# A minibinder against a Holliday junction resolvase

The surface under review is one face of a helix in a Holliday junction resolvase from Paenibacillaceae, together with a short piece of strand near the protein's N terminus. Charged, polar and hydrophobic side chains lie close together here, and a helical minibinder of 66 residues covers them. Every structure and outcome below is a model's prediction, untested by experiment.

Target sequence, possibly one domain of the full protein: MQKLNIVGIPPTLNEVKRMHYMIQAKEKKRWEQLVRIEVKVQKLQPIDKPVIVTYRFHFKDERRRDPDGYAYSAKAIQDGLVKSGILSDDSFRYVKELRIAEGERRKVAGITIEMEEVA

Starting binder: GRARARRIARRIVRFARKEGFDDAELAVEAFRSMRRHNEEMRREAKSLSEEEIYEVEKFIRELAKQ

Predicted complex (target, then binder):
Amino acid sequence: MQKLNIVGIPPTLNEVKRMHYMIQAKEKKRWEQLVRIEVKVQKLQPIDKPVIVTYRFHFKDERRRDPDGYAYSAKAIQDGLVKSGILSDDSFRYVKELRIAEGERRKVAGITIEMEEVA
Amino acid sequence: GRARARRIARRIVRFARKEGFDDAELAVEAFRSMRRHNEEMRREAKSLSEEEIYEVEKFIRELAKQ
Repeated sequence: MQKLNIVGIPPTLNEVKRMHYMIQAKEKKRWEQLVRIEVKVQKLQPIDKPVIVTYRFHFKDERRRDPDGYAYSAKAIQDGLVKSGILSDDSFRYVKELRIAEGERRKVAGITIEMEEVA
Repeated sequence: GRARARRIARRIVRFARKEGFDDAELAVEAFRSMRRHNEEMRREAKSLSEEEIYEVEKFIRELAKQ
């Protein structure tokens, strides 16, 4: 199983909808590039087998949050993993399960991505 | 000092260019990521003062523009 650690959380769909369109485009590109950086620095290897992918969110506080509200944030990271070549594809044929989970509270919010190969 | 900061910055810019990160701010993010995850950089950064960290990031931006 490989793990990737990301600092920060990509915007939710509601947050993106409130952005000016030029900021939306810049933010999308920024997150793609941040994933590329972390993949290289953390020395992740391509996974050519079907996987279960867990997006584990580490928030700064105990405020009520709904897991499905973070699907768009997770998608931003997943698109980056596909573009960087770590995930070959993001269809059901390859990503057998997509899990959104809550992790330990942290002083700096972030996401741990856990990618488990399916035997 | 400044010589050490420049040496670290050159290492980061070389890495960024090799990996295709052609934006100065992306190279700075690579340095920050290495401070979190790269064992050698973690050890080196532990001995860096806040002023030295600022100088490393400044030199990265200067070098990435060349």

The starting binder grips the target in three places. From its first helix, Phe15 touches target Val41, while Glu19 forms a salt bridge with target Lys40 and a backbone hydrogen bond to target Arg36. In the loop that follows, Phe21 rests against target Arg36 and Ile37.

The binder's second helix supplies the rest. Its Leu26 lies on target Gln33 and Ile37, its Glu29 on target Leu34, and its Ser33 and Met34 on target Val41. Target Glu38 takes a hydrogen bond from binder Ser33 and a salt bridge from binder Arg36, which also touches target Val7. Binder His37 hydrogen-bonds to target Gln42.

Each design applies one or two swaps to the binder and is compared with the incumbent, the best design up to that point.

## The loop and the helices on either side

With F21H+M34R, computed binding goes down sharply. The model cannot place this binder with confidence, so there are no new contacts to inspect. Binder Phe21 and Met34 cover target Ile37 and Val41 respectively, and both are replaced by more polar residues. Poorer cover for those hydrophobic side chains is a plausible cause, though either swap could be responsible.

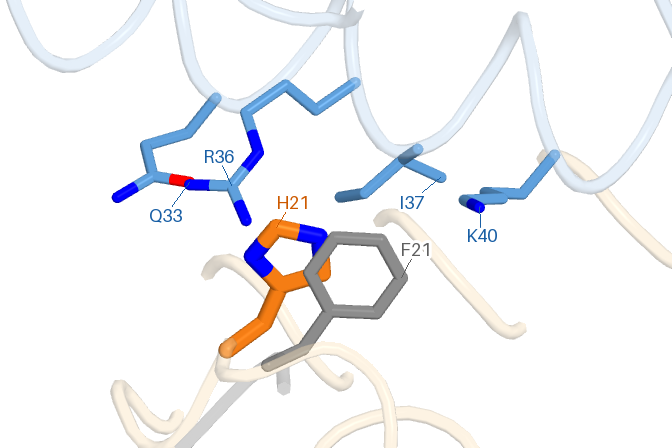
F21H is shown near target Gln33, Arg36, Ile37 and Lys40, with the old side chain in gray, the new one in orange and the target's residues in blue. These views use one predicted model apiece and draw its polar contacts as dashes; a bond that most other predictions lack is treated as absent in the text.

F15I+H37N makes predicted binding weaker. Binder Ile15 has no lasting contact with the target, whereas the phenylalanine reaches target Val41. Binder Asn37 still touches target Gln42 but lacks the histidine's hydrogen bond. Both replacements are shorter than the originals, so lost reach may matter at either site.

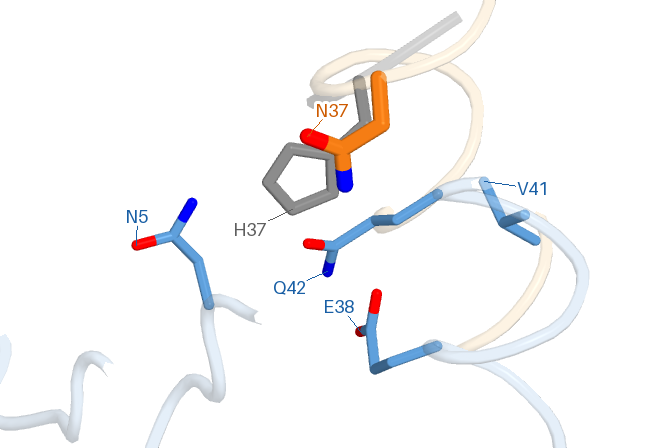
H37N is shown with target Asn5, Glu38, Val41 and Gln42.

Predicted binding is weaker for E19R+F21N. Binder Arg19 lies against target Arg36 and Lys40, putting a positive charge beside them and giving up the glutamate's salt bridge and backbone hydrogen bond. Binder Asn21 keeps contact with target Ile37 but not target Arg36.

The binder's second helix is affected too. Leu26 trades target Ile37 for target Arg30, Ser33 leaves target Val41, and Glu29 leaves target Leu34 and sits near the like charge of target Glu38. The two swaps together appear to unsettle much of the interface.

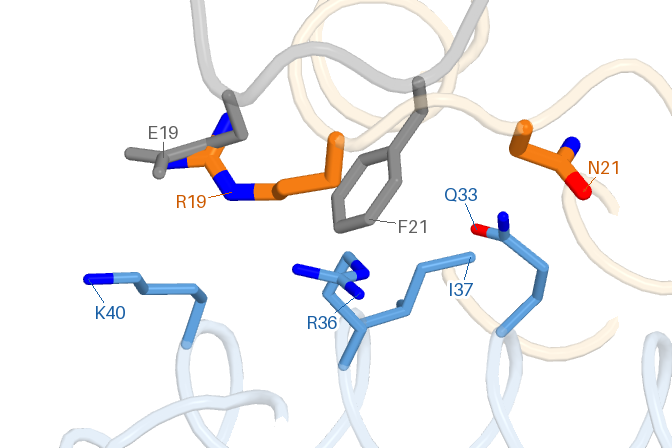
E19R+F21N is shown beside target Gln33, Arg36, Ile37 and Lys40.

L26R+R36H sends computed binding far down. No reliable placement of the binder emerges. The first swap puts a charge where leucine meets target Gln33 and Ile37. The second removes the arginine that pairs with target Glu38, and histidine, shorter and mostly neutral, is unlikely to stand in for it. Either could account for the result.

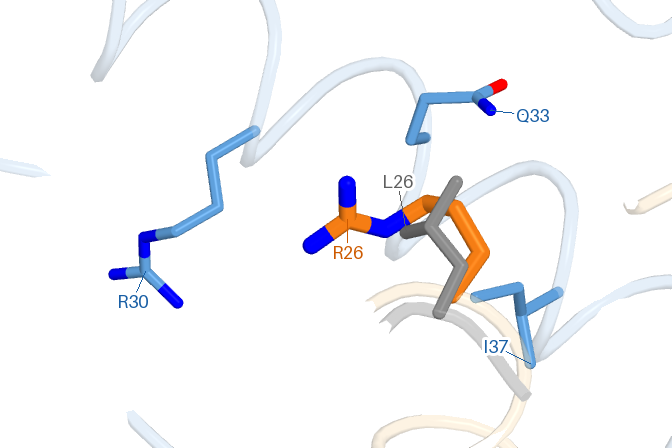
L26R is shown with target Arg30, Gln33 and Ile37.

With F21L alone, predicted binding is stronger, and this design becomes the incumbent. The leucine stays on target Ile37 and gives up the ring's contact with target Arg36. Around it, binder Gly20 gains a backbone hydrogen bond to target Gln33, binder Asp22 gains a salt bridge with target Lys29, and binder Phe15 now meets target Lys40. Binder Glu19 loses its salt bridge to that lysine. A smaller side chain that is still hydrophobic seems to let the loop settle against its polar partners.

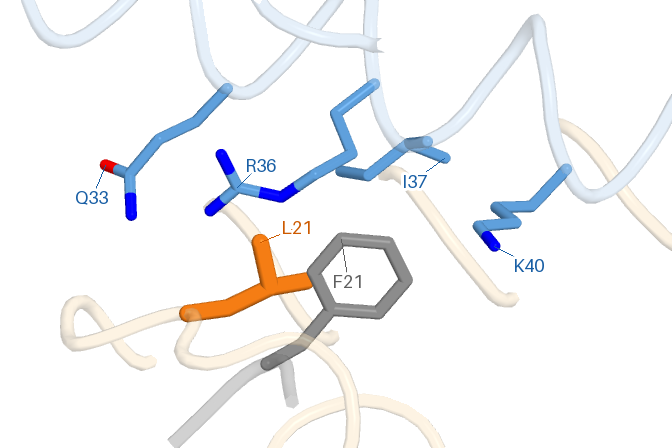
F21L is shown among target Gln33, Arg36, Ile37 and Lys40.

## The Lys40 edge and the Ile37 patch of the target

On the F21L background, E19R+L26I gives much weaker predicted binding. The model finds no convincing arrangement for the complex. In the incumbent, binder Glu19 sits by target Arg36 and Lys40, and binder Leu26 spans target Gln33, Leu34 and Ile37. Charge repulsion may again count against the arginine. Isoleucine is as hydrophobic as leucine but branches closer to the backbone, which could alter the fit. This design cannot separate the two effects.

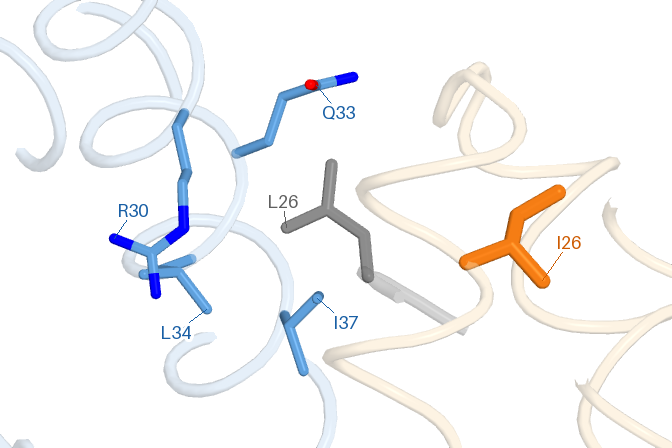
L26I is shown with target Arg30, Gln33, Leu34 and Ile37, the variant laid onto the earlier design's pose.

Computed binding goes down steeply with E19Y+G20S. Binder Tyr19 keeps both the backbone hydrogen bond to target Arg36 and the contact with target Lys40. Binder Ser20, however, only grazes target Gln33 and Arg36, without the glycine's backbone hydrogen bond. Binder Phe15 picks up target Val41, while binder Ala30 comes off target Ile37. Glycine allows turns that other residues find costly, so the loop may be strained, although the loss of negative charge at position 19 could also contribute.

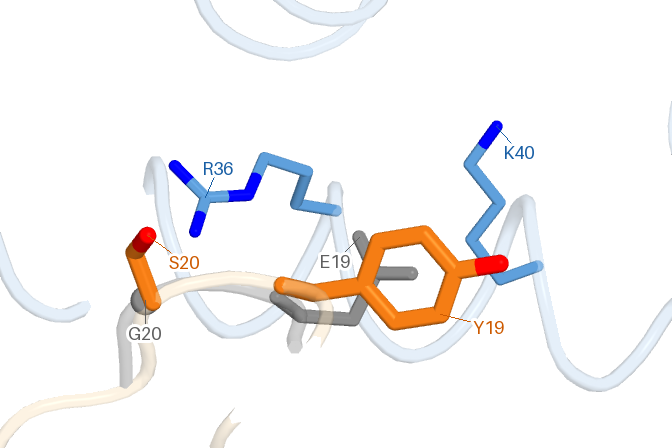
E19Y+G20S is shown next to target Arg36 and Lys40.

The single swap F15N leaves predicted binding far weaker. The phenylalanine lies along target Lys40, whose long hydrocarbon stem suits a ring, but the short, polar asparagine holds no steady contact. Binder Glu19 regains its salt bridge with the lysine, which evidently does not compensate. The ring probably matters in its own right, as cover for the target, as support for the binder's fold, or both.

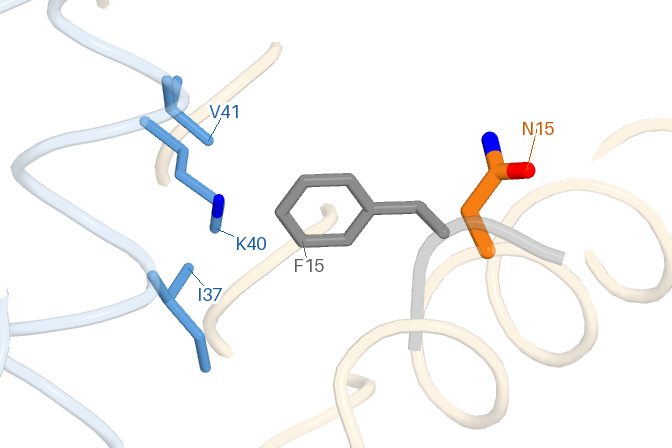
F15N is shown with target Ile37, Lys40 and Val41.

For F15M+L26A, computed binding goes down by a wide margin. Binder Met15, though hydrophobic, fails to stay on target Lys40. Binder Ala26 reaches only target Gln33, no longer covering target Leu34 and Ile37. In the binder's loop, Asp22 gains a hydrogen bond to target Gln33 as Gly20 loses its own. Thinner hydrophobic contact at both swapped sites is the likely explanation.

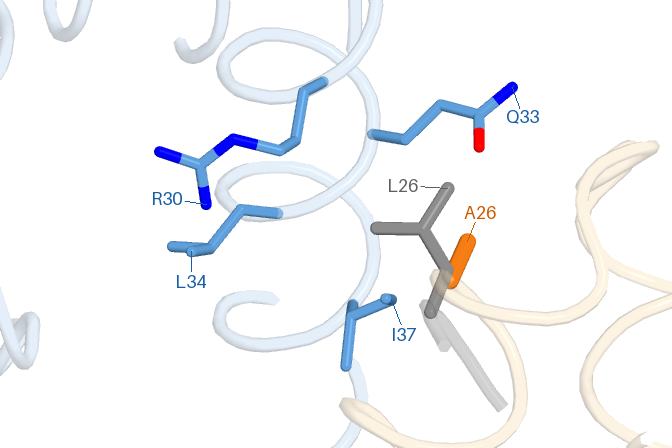
L26A is shown facing target Arg30, Gln33, Leu34 and Ile37.

## The binder's second helix and its surroundings

Computed binding goes up with A24P+Y54A, and both swaps join F21L in the incumbent. Neither position has a steady contact with the target before or after, so the contacts do not explain the gain. Proline is often well suited to the start of a helix, where binder position 24 lies, and might steady the neighboring loop. The swap at position 54, in the binder's fourth helix, could equally be responsible.

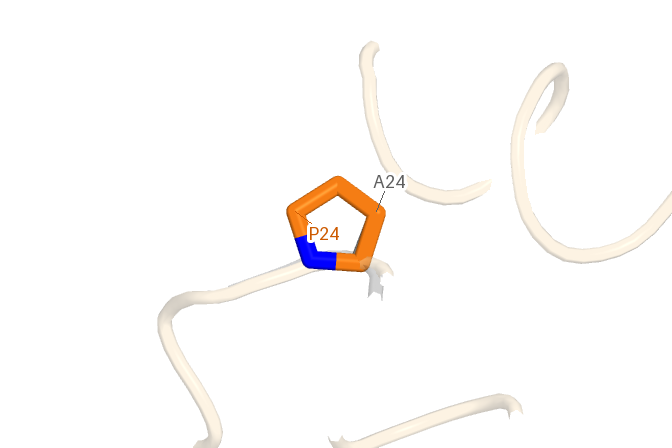
A24P is shown with no target residue close enough to be drawn.

Predicted binding is much weaker with F15Y+L26F. Binder Tyr15 only brushes target Lys40 and Val41. Binder Phe26 spreads over target Arg30, Gln33, Leu34 and Ile37, a wider area than the leucine covers, and binder Glu19 bridges to target Lys40. Yet the binder loses the Gly20 hydrogen bond to target Gln33, the Asp22 salt bridge to target Lys29 and the Ala30 contact with target Ile37. The added bulk of either swap may prop the binder away from its closer fit.

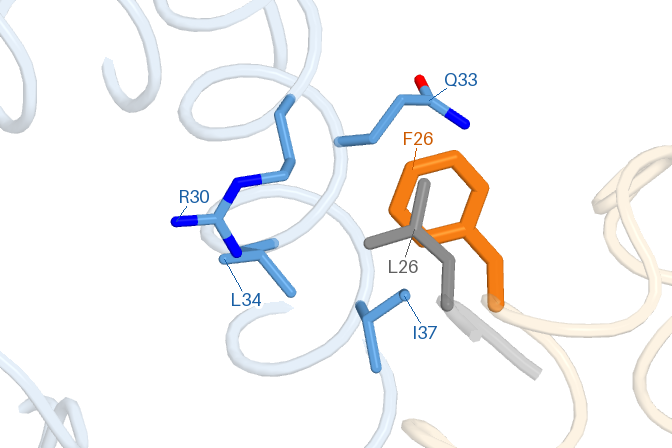
L26F is shown against target Arg30, Gln33, Leu34 and Ile37.

E29M brings computed binding down heavily. In this incumbent, binder Glu29 has no persistent contact with the target, while the methionine touches target Leu34. That looks like a sensible hydrophobic pairing, and the contacts do not account for the drop. The glutamate may help through its charge, since both the binder and this target helix carry many basic residues.

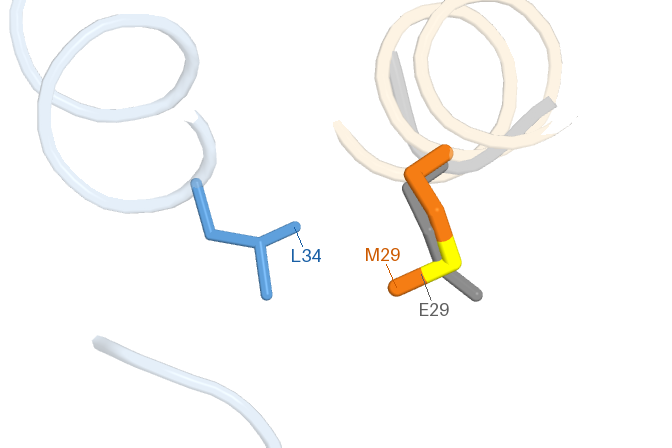
E29M is shown beside target Leu34.

With L26H, predicted binding is far weaker. The histidine touches the same target residues as the leucine, Gln33 and Ile37, but the surrounding contacts shift. Binder Asp22 loses target Lys29, binder Ala30 loses target Ile37, and the backbone hydrogen bond of binder Gly20 moves from target Gln33 to target Arg36. New contacts from binder Phe15 to target Val41 and from binder Glu19 to target Lys40 do not make up for this. A flat, polar ring seems a poor substitute here, and the other variants at position 26, though all paired with another swap, are consistent with a need for leucine's particular shape.

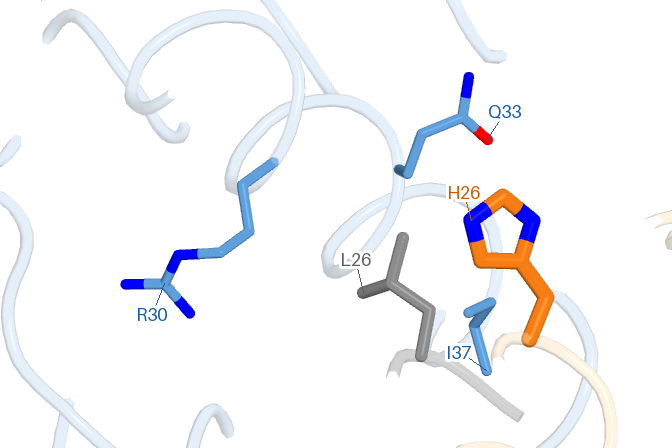
L26H is shown with target Arg30, Gln33 and Ile37.

## The binder's body and its loop

R35L+I60T makes predicted binding stronger, and the incumbent takes on both swaps. Binder positions 35 and 60, in the second and fourth helices, have no regular contact with the target in either design. The only change at the interface is the loss of binder Gly20's hydrogen bond to target Gln33, which shows that this bond is dispensable but does not explain the gain. An effect on the binder's own fold or charge is possible.

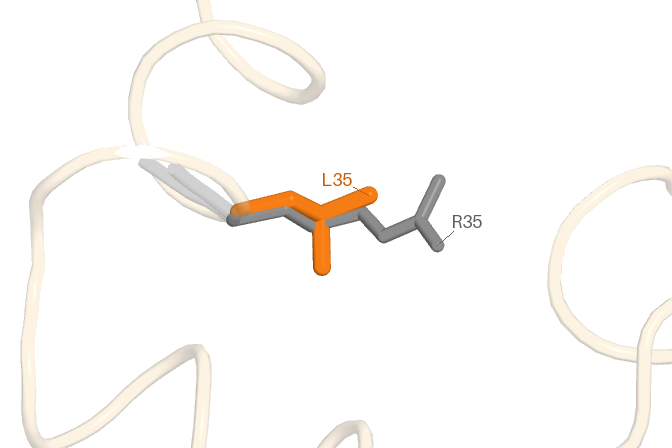
R35L is shown without target residues, as none lies near enough to be drawn.

Computed binding is essentially unchanged by R7Q, so the incumbent keeps its arginine. Neither side chain holds a contact with the target from this spot in the binder's first helix. The position appears to tolerate trading a charge for a neutral polar group.

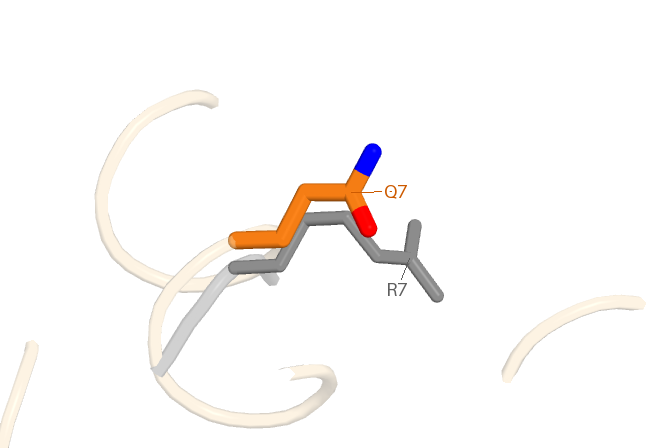
R7Q is shown with no target residue within drawing range.

For L21W, predicted binding is far weaker, and the leucine stays. Binder Leu21 sits on target Gln33 and Ile37, whereas the tryptophan lies on target Ile37 and Lys40. Binder Asp22 loses its salt bridge to target Lys29 and its hydrogen bond to target Gln33, and binder Leu26 leaves target Leu34. In exchange, binder Glu19 pairs with target Lys40 and binder Glu29 touches target Ile37. The large ring probably displaces the loop, in keeping with the advantage of leucine over phenylalanine.

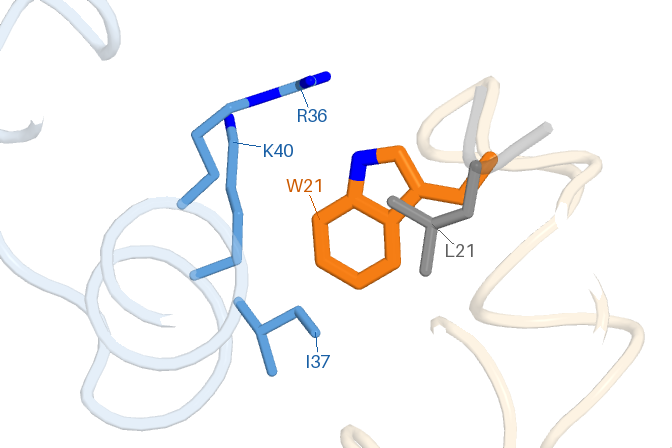
L21W is shown with target Arg36, Ile37 and Lys40, the old binder laid onto the new pose.

## The complex as a whole

The best design carries F21L+A24P+R35L+Y54A+I60T. Its predicted binding is far stronger than that of the starting binder, and its interface is modelled with confidence. Of these swaps, only F21L directly touches the target.

Its sequence: GRARARRIARRIVRFARKEGLDDPELAVEAFRSMLRHNEEMRREAKSLSEEEIAEVEKFTRELAKQ

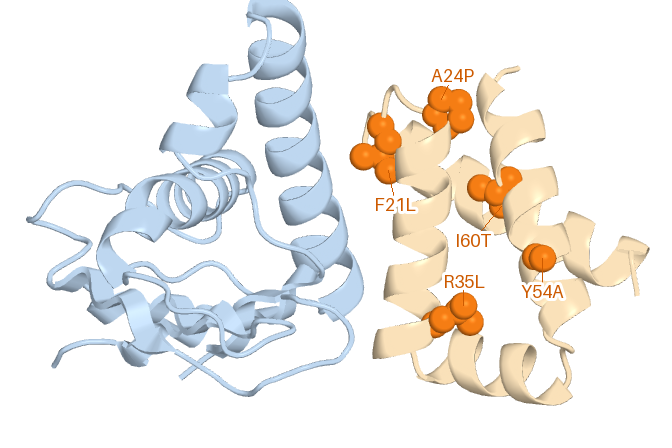
The whole final complex is shown with the target in pale blue, the binder in pale orange and the side chains that differ from the start as orange spheres.

## What this target wants from a binder

The predictions favor compact hydrophobic cover for target Ile37, supplied by binder Leu21, Leu26 and Ala30, with Leu26 also reaching target Leu34. They favor phenylalanine at binder position 15, lying along target Lys40. Single swaps support the choices at positions 15, 21 and 26, as well as glutamate at 29.

Polar contacts border this patch. Binder Asp22 pairs with target Lys29 and hydrogen-bonds to target Gln33, while binder Glu19 ends up bridging to target Arg36. At the other end, binder Ser33 and Arg36 engage target Glu38, binder Met34 covers target Val41, and binder His37 hydrogen-bonds to target Gln42. These residues and binder Gly20 are reasonable to keep, though each was either left alone or changed only alongside another swap.

The predictions argue against large rings at binder position 21, a polar ring at 26, a small polar residue at 15 and methionine at 29, and less directly against a positive charge at 19. Extra contact is not enough by itself, and a salt bridge from binder Glu19 to target Lys40 recurs in designs with weaker predicted binding. Positions away from the interface also deserve attention, since computed binding can go up without any new contact.